# Reshaping a Nanobody's Loops Against an Arm DNA-Binding Domain

The target is an Arm DNA-binding domain-containing protein from Aeromonadaceae.

Target sequence: MGSIRSREGKLFFDFHYQMIRCREQTLLKDTKLNRCKLEKIMGEIDGAIRLGRFIYRDYFPNSKRCAQFDQCDVATQQLIASQPESPSLISNMCHRRCKNDPLTPE

Starting nanobody: QVQLQESGGGLVAAGGSLRLSCAASGNTSILSDMGWYRQAPGKERELVASIDDDGSTNYADSVKGRFTISRDNAKNTVYLAMASLKPEDTAVYYCAAATIFLDEDEPPGELPYNYWGQGTQVTVSS

Here is the predicted structure of the unmutated complex.
């Protein structure tokens, strides 16, 4: 489960995906309202990860980490397109393909 | 990913009115500012109007008092109501959206928005 943390007065996402610790900085100041907004997004991310439907680039399009996850997430995107409301079997295959590094080829 | 779809462009006589719409789809929860840019033939793309999450607006001087940007967050849609149109307003109008994130990889000379629509033509005849 990820968390919303503060650094230099600005909020960031702090979570794990594919056994990699991910921190994604936002422009939002640490206020109660902004924390509420980001915690809702973090809940969406946690839920999508649990269901094997998480696509990193959908939530963090500006992140340098997108390249690390794109290959794995392509398989997830294809499964979602074919079964939009089903838990993803691709999550298990993606985990196998990314066992040591999220950039592991399929 | 976020997709932006413009509609409402067309041909209109000088002094007339049009209302542009831009519907955002996909993961819109990460969006912050949205706005309209335009590009006339032979000119650089310029900001027309922008609106943030709080509803604060900004307008180019050339359109103040004539154009109104508004936002329906429930529909993830931004509107540009254009009144008192002039031939100088003839351009392709693009919807744009920024995210809540810093763009660490933005190349020099890129516009500040992450997502762009296909554009809709507005032509004002004299």
């Amino acid at each position: 489960m990820g968390s919303i943390r503060s650094r230099e007065g600005k909020l960031f996402f702090d979570f794990h995906y594919q056994m990699i610790r991910c921190r994604e900085q936002t422009l939002l100041k640490d206020t109660k309202l902004n924390r509420c907004k980001l915690e809702k997004i973090m809940g969406e991310i946690d839920g999508a990860i649990r269901l094997g439907r998480f696509i990193y680039r959908d939530y963090f399009p500006n992140s340098k980490r997108c390249a690390q996850f794109d290959q794995c997430d392509v398989a997830t995107q294809q499964l979602i397109a074919s079964q939009p409301e089903s838990p993803s079997l691709i999550s298990n295959m993606c985990h196998r393909r990314c066992k040591n590094d999220p950039l592991t080829p399929e | 990913q976020v997709q932006l779809q413009e509609s409402g462009g067309g041909l209109v006589a000088a002094g007339g009115s049009l209302r542009l719409s831009c519907a955002a789809s996909g993961n819109t929860s990460i969006l912050s500012d949205m706005g309209w840019y335009r590009q006339a033939p032979g000119k650089e793309r310029e900001l027309v109007a922008s609106i943030d999450d709080d509803g604060s607006t900004n307008y180019a001087d050339s359109v103040k008092g004539r154009f109104t940007i508004s936002r329906d967050n429930a529909k993830n849609t931004v509107y540009l109501a254009m009144a008192s149109l002039k031939p100088e307003d003839t351009a392709v109008y693009y919807c744009a959206a920024a995210t809540i994130f810093l763009d660490e990889d933005e190349p020099p000379g890129e516009l500040p928005y992450n997502y762009w629509g296909q554009g809709t033509q507005v032509t004002v005849s004299s």

Nothing here was tested at the bench: the structures and the effects on binding are all computed predictions. Residues are numbered sequentially along each chain, not by an antibody scheme.

## The CDR1 and CDR3 loops

The first candidate carries two swaps, L31I in CDR1 and Y115A near the end of CDR3. The template, here the starting nanobody, has no confidently predicted pose, so neither L31 nor Y115 can be assigned a target contact. L31I only reshapes a greasy side chain, while Y115A removes an aromatic ring. The candidate underperforms the template in silico, so the template stays. It gains no reliable pose either. Losing the ring may matter more than the subtle change at 31, but the pair is not separated.

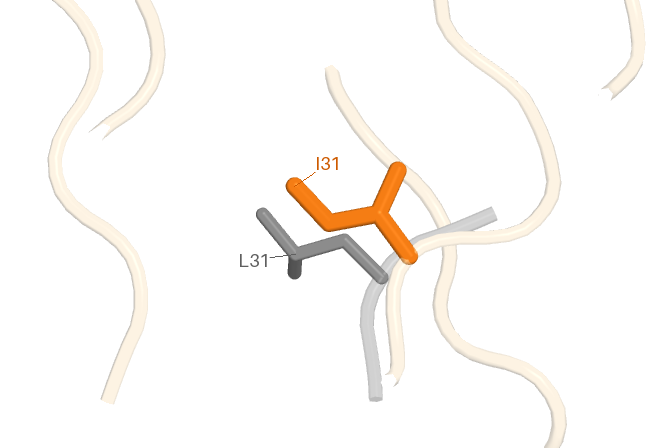
Close-up of L31I, with the old side chain in gray and the new one in orange; target residues are colored blue, but none is close enough to be drawn. Throughout, dashed lines are the polar contacts of just the one model drawn; a bond that most other predictions lack is treated as absent in the text.

Next come S29Q in CDR1 and T99S at the start of CDR3. S29Q lengthens a small polar side chain; T99S trims a methyl group and keeps the hydroxyl. What the old residues touch is still unresolved. Predicted binding is reduced, and the template is kept. With no dependable pose before or after, the contacts offer no explanation.

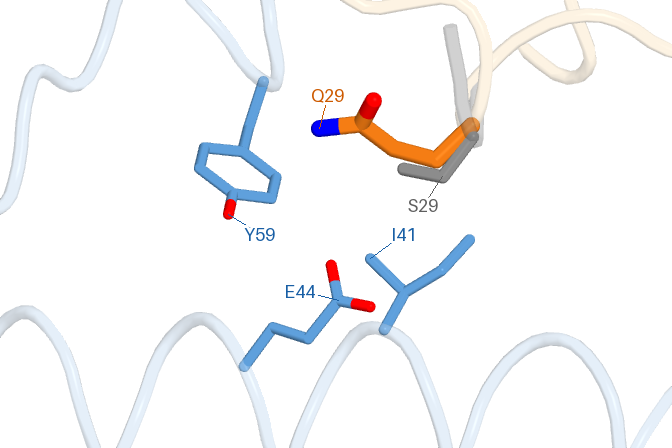
Close-up of S29Q, with target residues I41, E44 and Y59.

Another candidate combines N27W in CDR1 with I100T and Y115L in CDR3. It puts a large aromatic at 27, a smaller, more polar residue at 100, and a greasy but non-aromatic one at 115. None of the three original residues has a contact that can be trusted. The swaps together are predicted to impair binding, and the template does not change. The new pose is uncertain too, so blame cannot be assigned, though I100T does give up greasy surface.

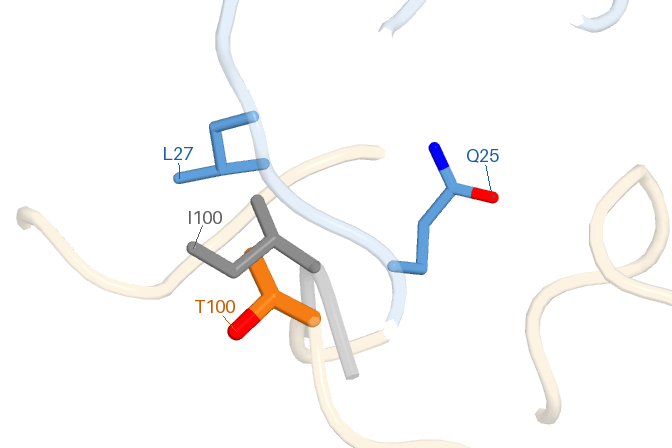
Close-up of I100T, with the old binder laid onto the new pose and target residues Q25 and L27.

T99A and D105Q, both in CDR3, are tried together. The first deletes a hydroxyl; the second replaces a negative charge with a longer, neutral side chain. Again, no confident contacts are known for T99 or D105. The modelled interface deteriorates, and the template carries on as it was. Without a settled pose, the reason stays open.

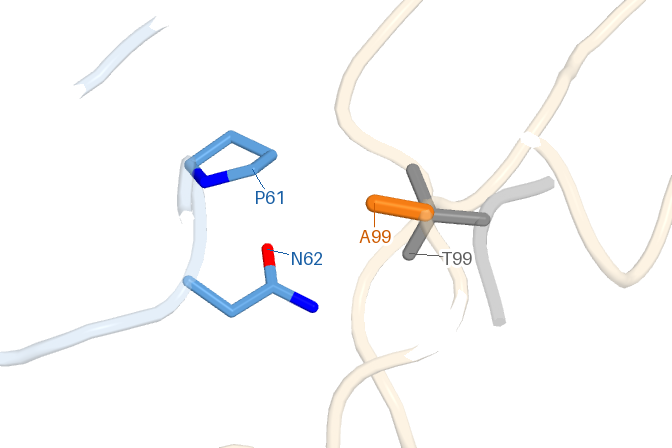
Close-up of T99A, with target residues P61 and N62.

## The end of CDR3

N114Y and Y115F sit side by side where CDR3 closes. The first adds an aromatic ring; the second keeps a ring but drops its hydroxyl. Neither old residue has a reliable contact in the template. This candidate outperforms the template in silico and replaces it, so Y114 and F115 are carried forward. A confident pose also appears. The Y114 side chain hydrogen-bonds to the backbone of the target's P61 and packs against P61 and N62, while F115 lies against P61. Aromatic rings often pair well with proline, which probably helps, although the two swaps are not told apart.

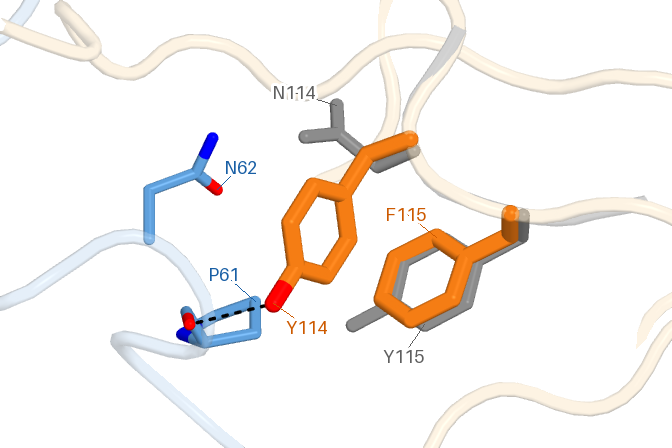
Close-up of N114Y and Y115F, with target residues P61 and N62.

## CDR2 and the front of CDR3

With a pose to read, the next candidate changes three residues that touch the target: D53E in CDR2, and I100L and D105Y in CDR3. In the template, D53 forms a salt bridge with the target's K37, and D105 forms one with K64. I100 shares a backbone-to-backbone hydrogen bond with L27 and packs against L28. The swaps are predicted to impair binding, and the template is retained. The confident pose disappears, so no replacement contacts can be named. D53E preserves the negative charge, so lost charge cannot be the explanation at that position; the three effects remain tangled.

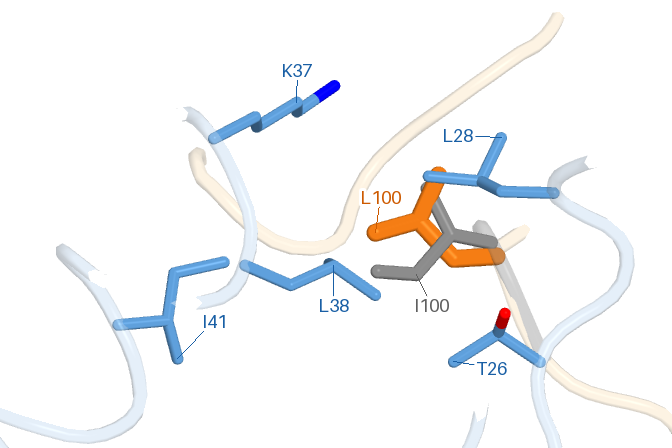
Close-up of I100L, with target residues T26, L28, K37, L38 and I41.

S29A in CDR1 joins F101R and E104N in CDR3. In the template, S29 packs on the target's I41, and F101 nestles among F13, T26, Y59 and F60. E104 has no lasting contact. The candidate is predicted to destabilize the complex strongly, so the template stands. No confident pose survives. Placing a positive charge where an aromatic ring met mostly greasy target residues is a likely contributor, but the other swaps came along with it.

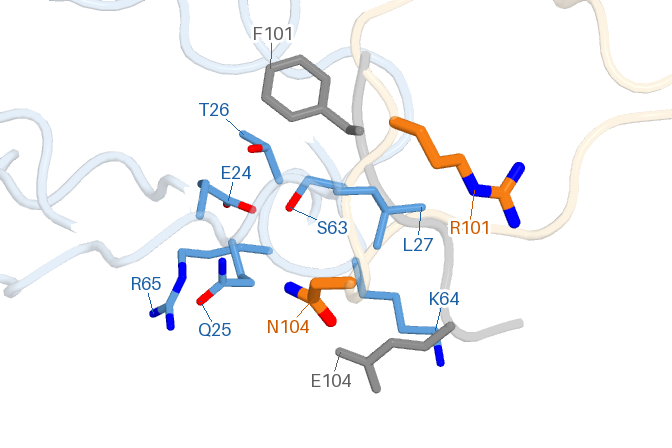
Close-up of F101R and E104N, with target residues E24, Q25, T26, L27, S63, K64 and R65.

F101P changes that same CDR3 position alone. The ring being replaced is the one resting on the target's F13, T26, Y59 and F60; proline is smaller and not aromatic. Predicted binding is greatly reduced, and the template is unchanged. The pose becomes unreliable, so no contacts can be given for P101. Because this is a single swap, the loss belongs to position 101, plausibly because the broad aromatic surface is gone.

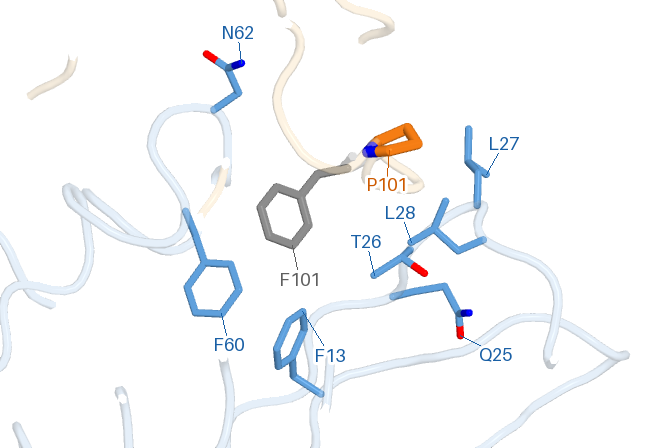
Close-up of F101P, with target residues F13, Q25, T26, L27, L28, F60 and N62.

## CDR1 alongside CDR3

L31F enlarges a greasy CDR1 side chain, and D52S removes a charge from CDR2. In the template, L31 makes only slight contact with the target's K37, and D52 has no steady partner. Predicted binding is essentially unchanged, and the template keeps its place. F31 now makes a hydrogen bond to K37 through its own backbone, while S52 still touches nothing consistently. Elsewhere, F101 loses its packing on Y59, L102 its backbone-to-backbone hydrogen bond with Q25, and L111 its packing on L27. The gain and the losses may roughly cancel.

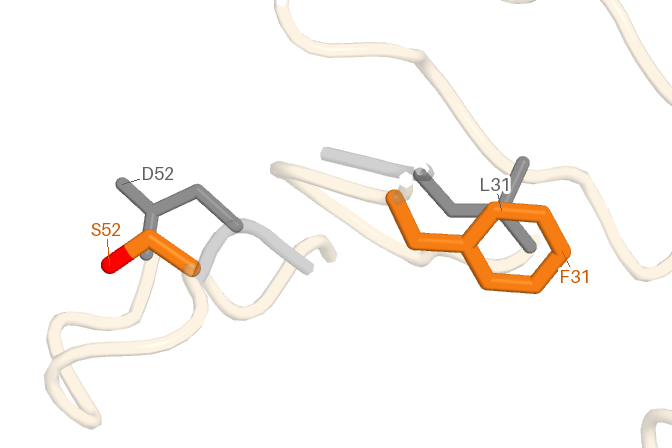
Close-up of L31F and D52S, with no target residue close enough to be drawn.

The next candidate brings together I30R in CDR1 with I100M and Y114G in CDR3. I30 packs on the target's Y59 and P61. I100 holds its backbone-to-backbone hydrogen bond with L27 and rests on L28. Y114 packs against P61 and N62, and its side chain hydrogen-bonds to P61's backbone. The modelled interface deteriorates severely, and the template remains. With the confident pose gone, new contacts cannot be listed. Y114G removes a whole aromatic side chain and I30R adds a charge on a greasy patch; either could contribute, and their shares are unknown.

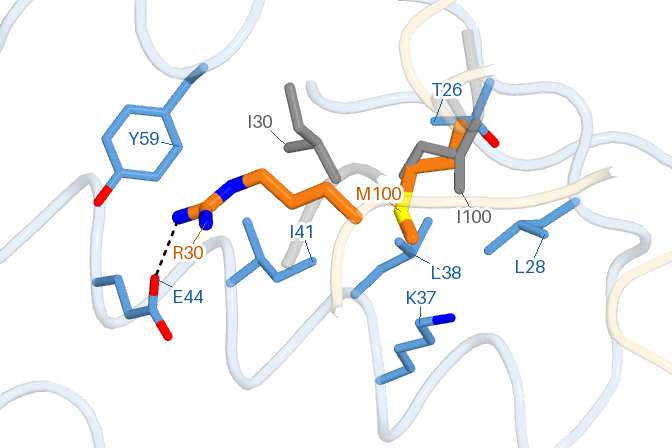
Close-up of I100M and I30R, with target residues T26, L28, K37, L38, I41, E44 and Y59.

N27V in CDR1, D52S in CDR2 and E104D in CDR3 arrive together. The N27 side chain hydrogen-bonds to the backbone of the target's D58 and packs on Y59, whereas D52 and E104 have no steady contacts. The trio is predicted to improve binding and becomes the template, so V27, S52 and D104 all carry forward. V27 gives up the hydrogen bond but packs on both D58 and Y59. S52 remains without a steady contact, and D104 just reaches K64. S29 gains a hydrogen bond to E44, while L111 loses its packing on L27. Valine's greasy surface may suit Y59 better, though no swap is isolated.

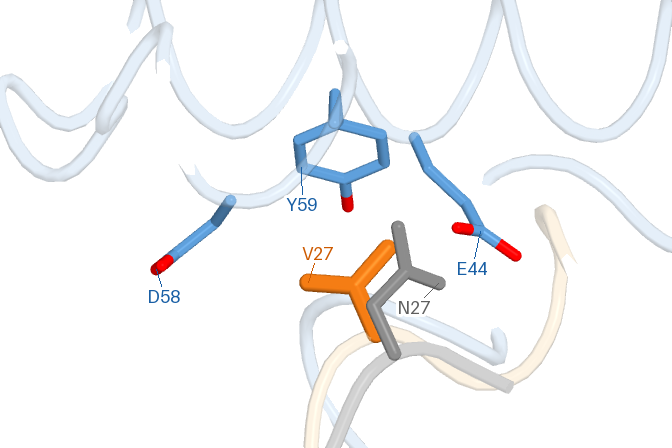
Close-up of N27V, with target residues E44, D58 and Y59.

V27N restores the earlier CDR1 residue, accompanied by P108E and F115Y in CDR3. In the template, V27 packs on the target's D58 and Y59, F115 packs on P61, and P108 makes no steady contact. The candidate underperforms in silico, and the template holds. N27 recovers its side-chain hydrogen bond to D58's backbone and still packs on both residues. E108 finds no steady partner, Y115 only grazes P61, and F101 adds packing on N62. The added hydroxyl at 115 makes the ring more polar, which may weaken its fit against proline, but the joint result cannot prove it.

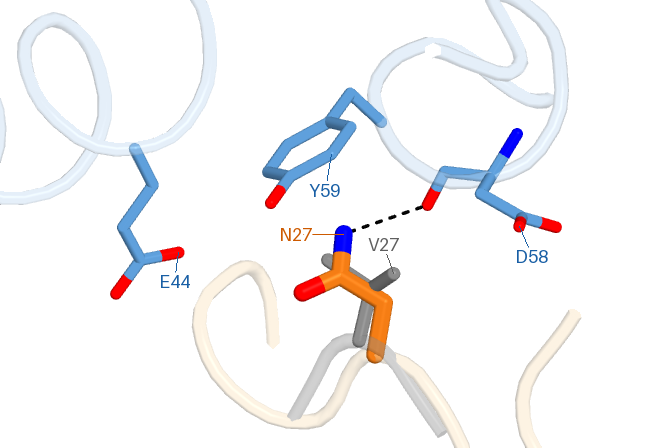
Close-up of V27N, with target residues E44, D58 and Y59.

## Positions 100 to 102

I100P is a lone swap near the front of CDR3. I100 packs on the target's T26 and L28 and shares a backbone-to-backbone hydrogen bond with L27. Proline is smaller and more rigid. Predicted binding falls sharply, and the template is kept. No confident pose remains. The outcome can be credited to this position, perhaps because proline's rigidity disturbs the loop where side chain and backbone both engage the target.

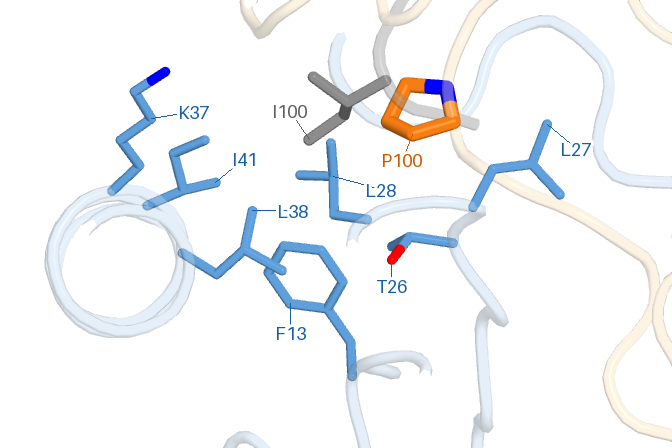
Close-up of I100P, with target residues F13, T26, L27, L28, K37, L38 and I41.

V27N returns in a candidate with L102E and Y114N, both in CDR3. V27 packs on the target's D58 and Y59, L102 packs on L27, and Y114 packs on P61 and N62 while hydrogen-bonding to N62. Together the swaps are predicted to impair binding badly, so the template stays in place. N27 regains the hydrogen bond from its side chain to D58's backbone and keeps its packing. E102 forms a backbone-to-backbone hydrogen bond with Q25 and packs on Q25 and L27, but N114 has only faint contact with N62. The lost aromatic surface at 114 is one plausible cause; the extra contacts at 27 and 102 evidently do not rescue the prediction.

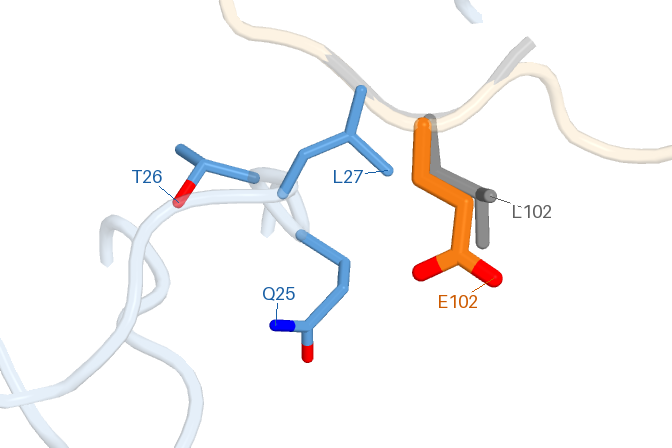
Close-up of L102E, with target residues Q25, T26 and L27.

I100W tests position 100 alone again, this time with a much larger aromatic side chain. The isoleucine it replaces still packs on the target's T26 and L28 and pairs with L27 through the backbone. The swap is predicted to destabilize the complex strongly, leaving the template as it is. The confident pose is lost, so W100 has no contacts to report. Tryptophan is greasy enough, so its bulk is the more likely problem.

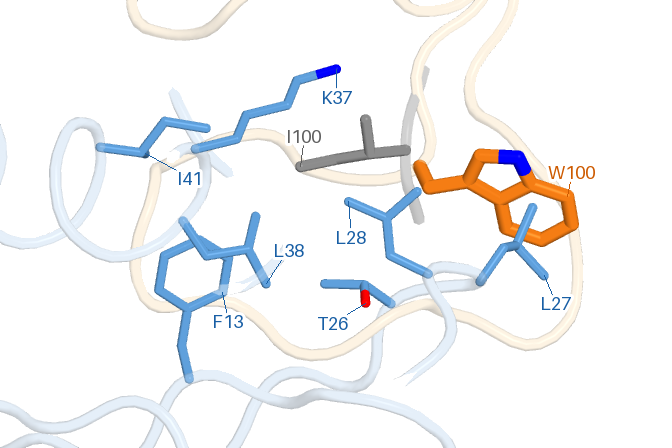
Close-up of I100W, with the variant laid onto the earlier design's pose and target residues F13, T26, L27, L28, K37, L38 and I41.

F101Y is about as small as a swap can be: the ring stays and a hydroxyl is added. F101 packs on the target's F13, T26 and F60 in the template. Even so, the modelled interface deteriorates greatly, and F101 is retained. The pose is no longer confident, so Y101's surroundings are unknown. A polar hydroxyl may be poorly suited to a site lined by phenylalanines.

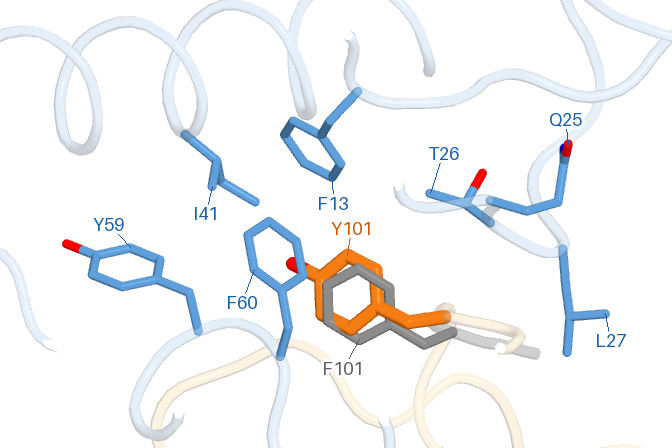
Close-up of F101Y, with target residues F13, Q25, T26, L27, I41, Y59 and F60.

## Positions 101 to 105

D105T replaces an acidic CDR3 residue with a small, neutral one. By now D105 has only a marginal contact with the target's K64, not a steady salt bridge. The candidate outperforms the template in silico by a wide margin, and T105 carries forward. T105 itself has no steady target contact. The gains lie in CDR1: S29 and L31 each make a backbone hydrogen bond to K37, and I30 packs on I41. Y114 loses its packing on N62. The direct contacts at 105 do not explain the improvement; the better-engaged CDR1 may be part of it.

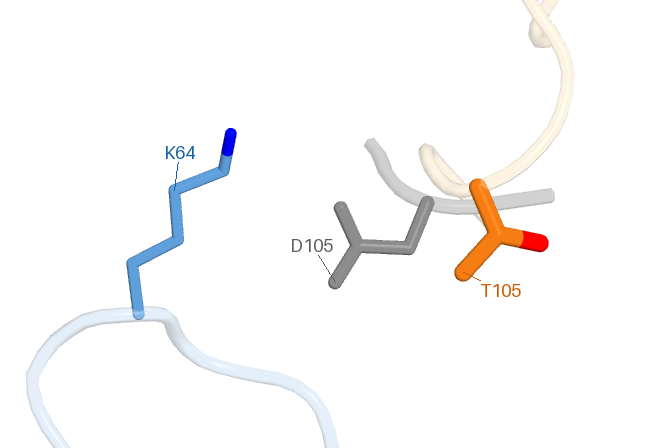
Close-up of D105T, with target residue K64.

F101I and L102D alter neighbors in CDR3. F101 packs on the target's F13, T26, F60 and P61. L102 packs on L27 and makes a backbone hydrogen bond to N62. Predicted binding is much reduced, and the template persists. I101 reaches only F60. D102 loses the bond to N62 but gains a backbone-to-backbone hydrogen bond with Q25 and packs on Q25, T26 and L27. Farther away, Q1 loses R57, S29 its backbone hydrogen bond to K37, and I30 its packing on I41. Isoleucine is greasy but lacks the ring's reach, a likely part of the loss, though L102D may share in it.

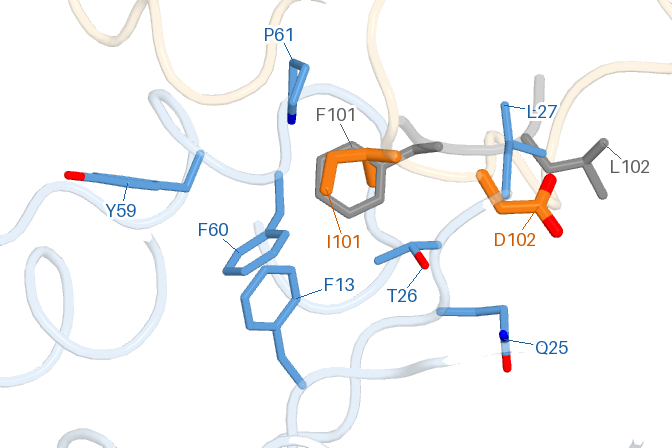
Close-up of F101I and L102D, with target residues F13, Q25, T26, L27, Y59, F60 and P61.

S29R in CDR1 is combined with F101D and D104S in CDR3. S29 makes a backbone hydrogen bond to the target's K37, packs on I41 and hydrogen-bonds to E44. F101 holds its place against F13, T26, F60 and P61, while D104 makes only light contact with N62 and K64. The candidate is predicted to impair binding severely, and the template is not replaced. No confident pose is left to show new contacts. A negative charge in place of F101's greasy ring is a probable contributor, but the three swaps are not separated.

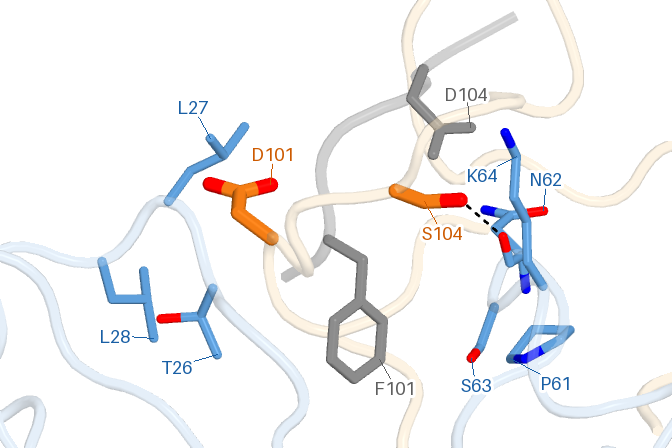
Close-up of F101D and D104S, with target residues T26, L27, L28, P61, N62, S63 and K64.

## The final design

The best design overall is the template that gained D105T. Relative to the start it carries N27V, D52S, E104D, D105T, N114Y and Y115F, and its predicted binding is far better. Its modelled pose is confident, but whether it binds in reality is unknown.

Final design: QVQLQESGGGLVAAGGSLRLSCAASGVTSILSDMGWYRQAPGKERELVASISDDGSTNYADSVKGRFTISRDNAKNTVYLAMASLKPEDTAVYYCAAATIFLDDTEPPGELPYYFWGQGTQVTVSS

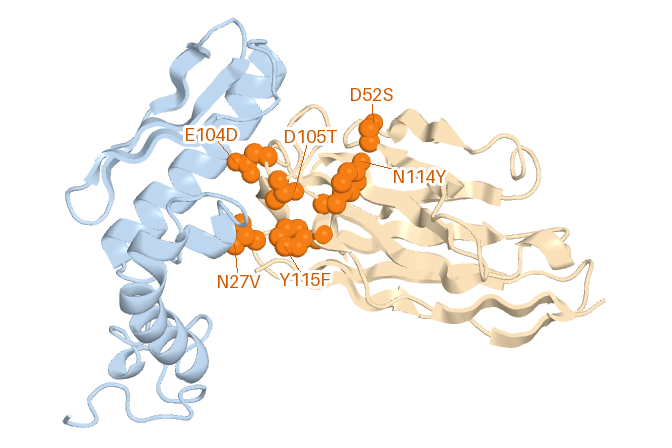
The whole final complex, with the target in pale blue, the binder in pale orange, and the side chains that differ from the start as orange spheres.

## What this target wants from a binder

The predictions favor a greasy, closely fitted CDR3. Position 101 gives the firmest lesson: keep phenylalanine, which lies against the target's F13, T26, F60 and P61. Proline and tyrosine each fail there alone, and candidates with arginine, isoleucine or aspartate also do much worse. Position 100 favors isoleucine, beside F13, T26 and L28 and paired with L27. Proline and tryptophan fail alone; threonine, leucine and methionine appear only in losing combinations. At 102, leucine is the safer choice, since both acidic replacements sit in poor candidates, though never alone.

Near P61 and N62, the predictions favor aromatic side chains at the end of CDR3. F115 packs on P61, and Y113 covers P61 and N62 in the final pose. Y114 arrived with F115 in an improved candidate, but it has no steady contact in the final pose, so its own value is uncertain. Avoid trading these rings for small or polar residues.

CDR1 calls for a mix. V27 packs on D58 and Y59, and I30 on I41, Y59 and P61, so greasy side chains suit both. A small serine at 29 fits beside K37, I41 and E44; glutamine, alanine and arginine all appear in weaker candidates, always with partners. L31 reaches K37 through its backbone, and phenylalanine there looks tolerable.

Charge needs care. D53 forms a salt bridge with K37 and is worth keeping, though its only replacement, glutamate, was tried in company. Yet an acid near K64 is not automatically useful: at 105, threonine alone brings a large predicted gain, while glutamine and tyrosine appear in losing combinations. A small, neutral residue is the best-supported choice there, even though the contacts do not show why.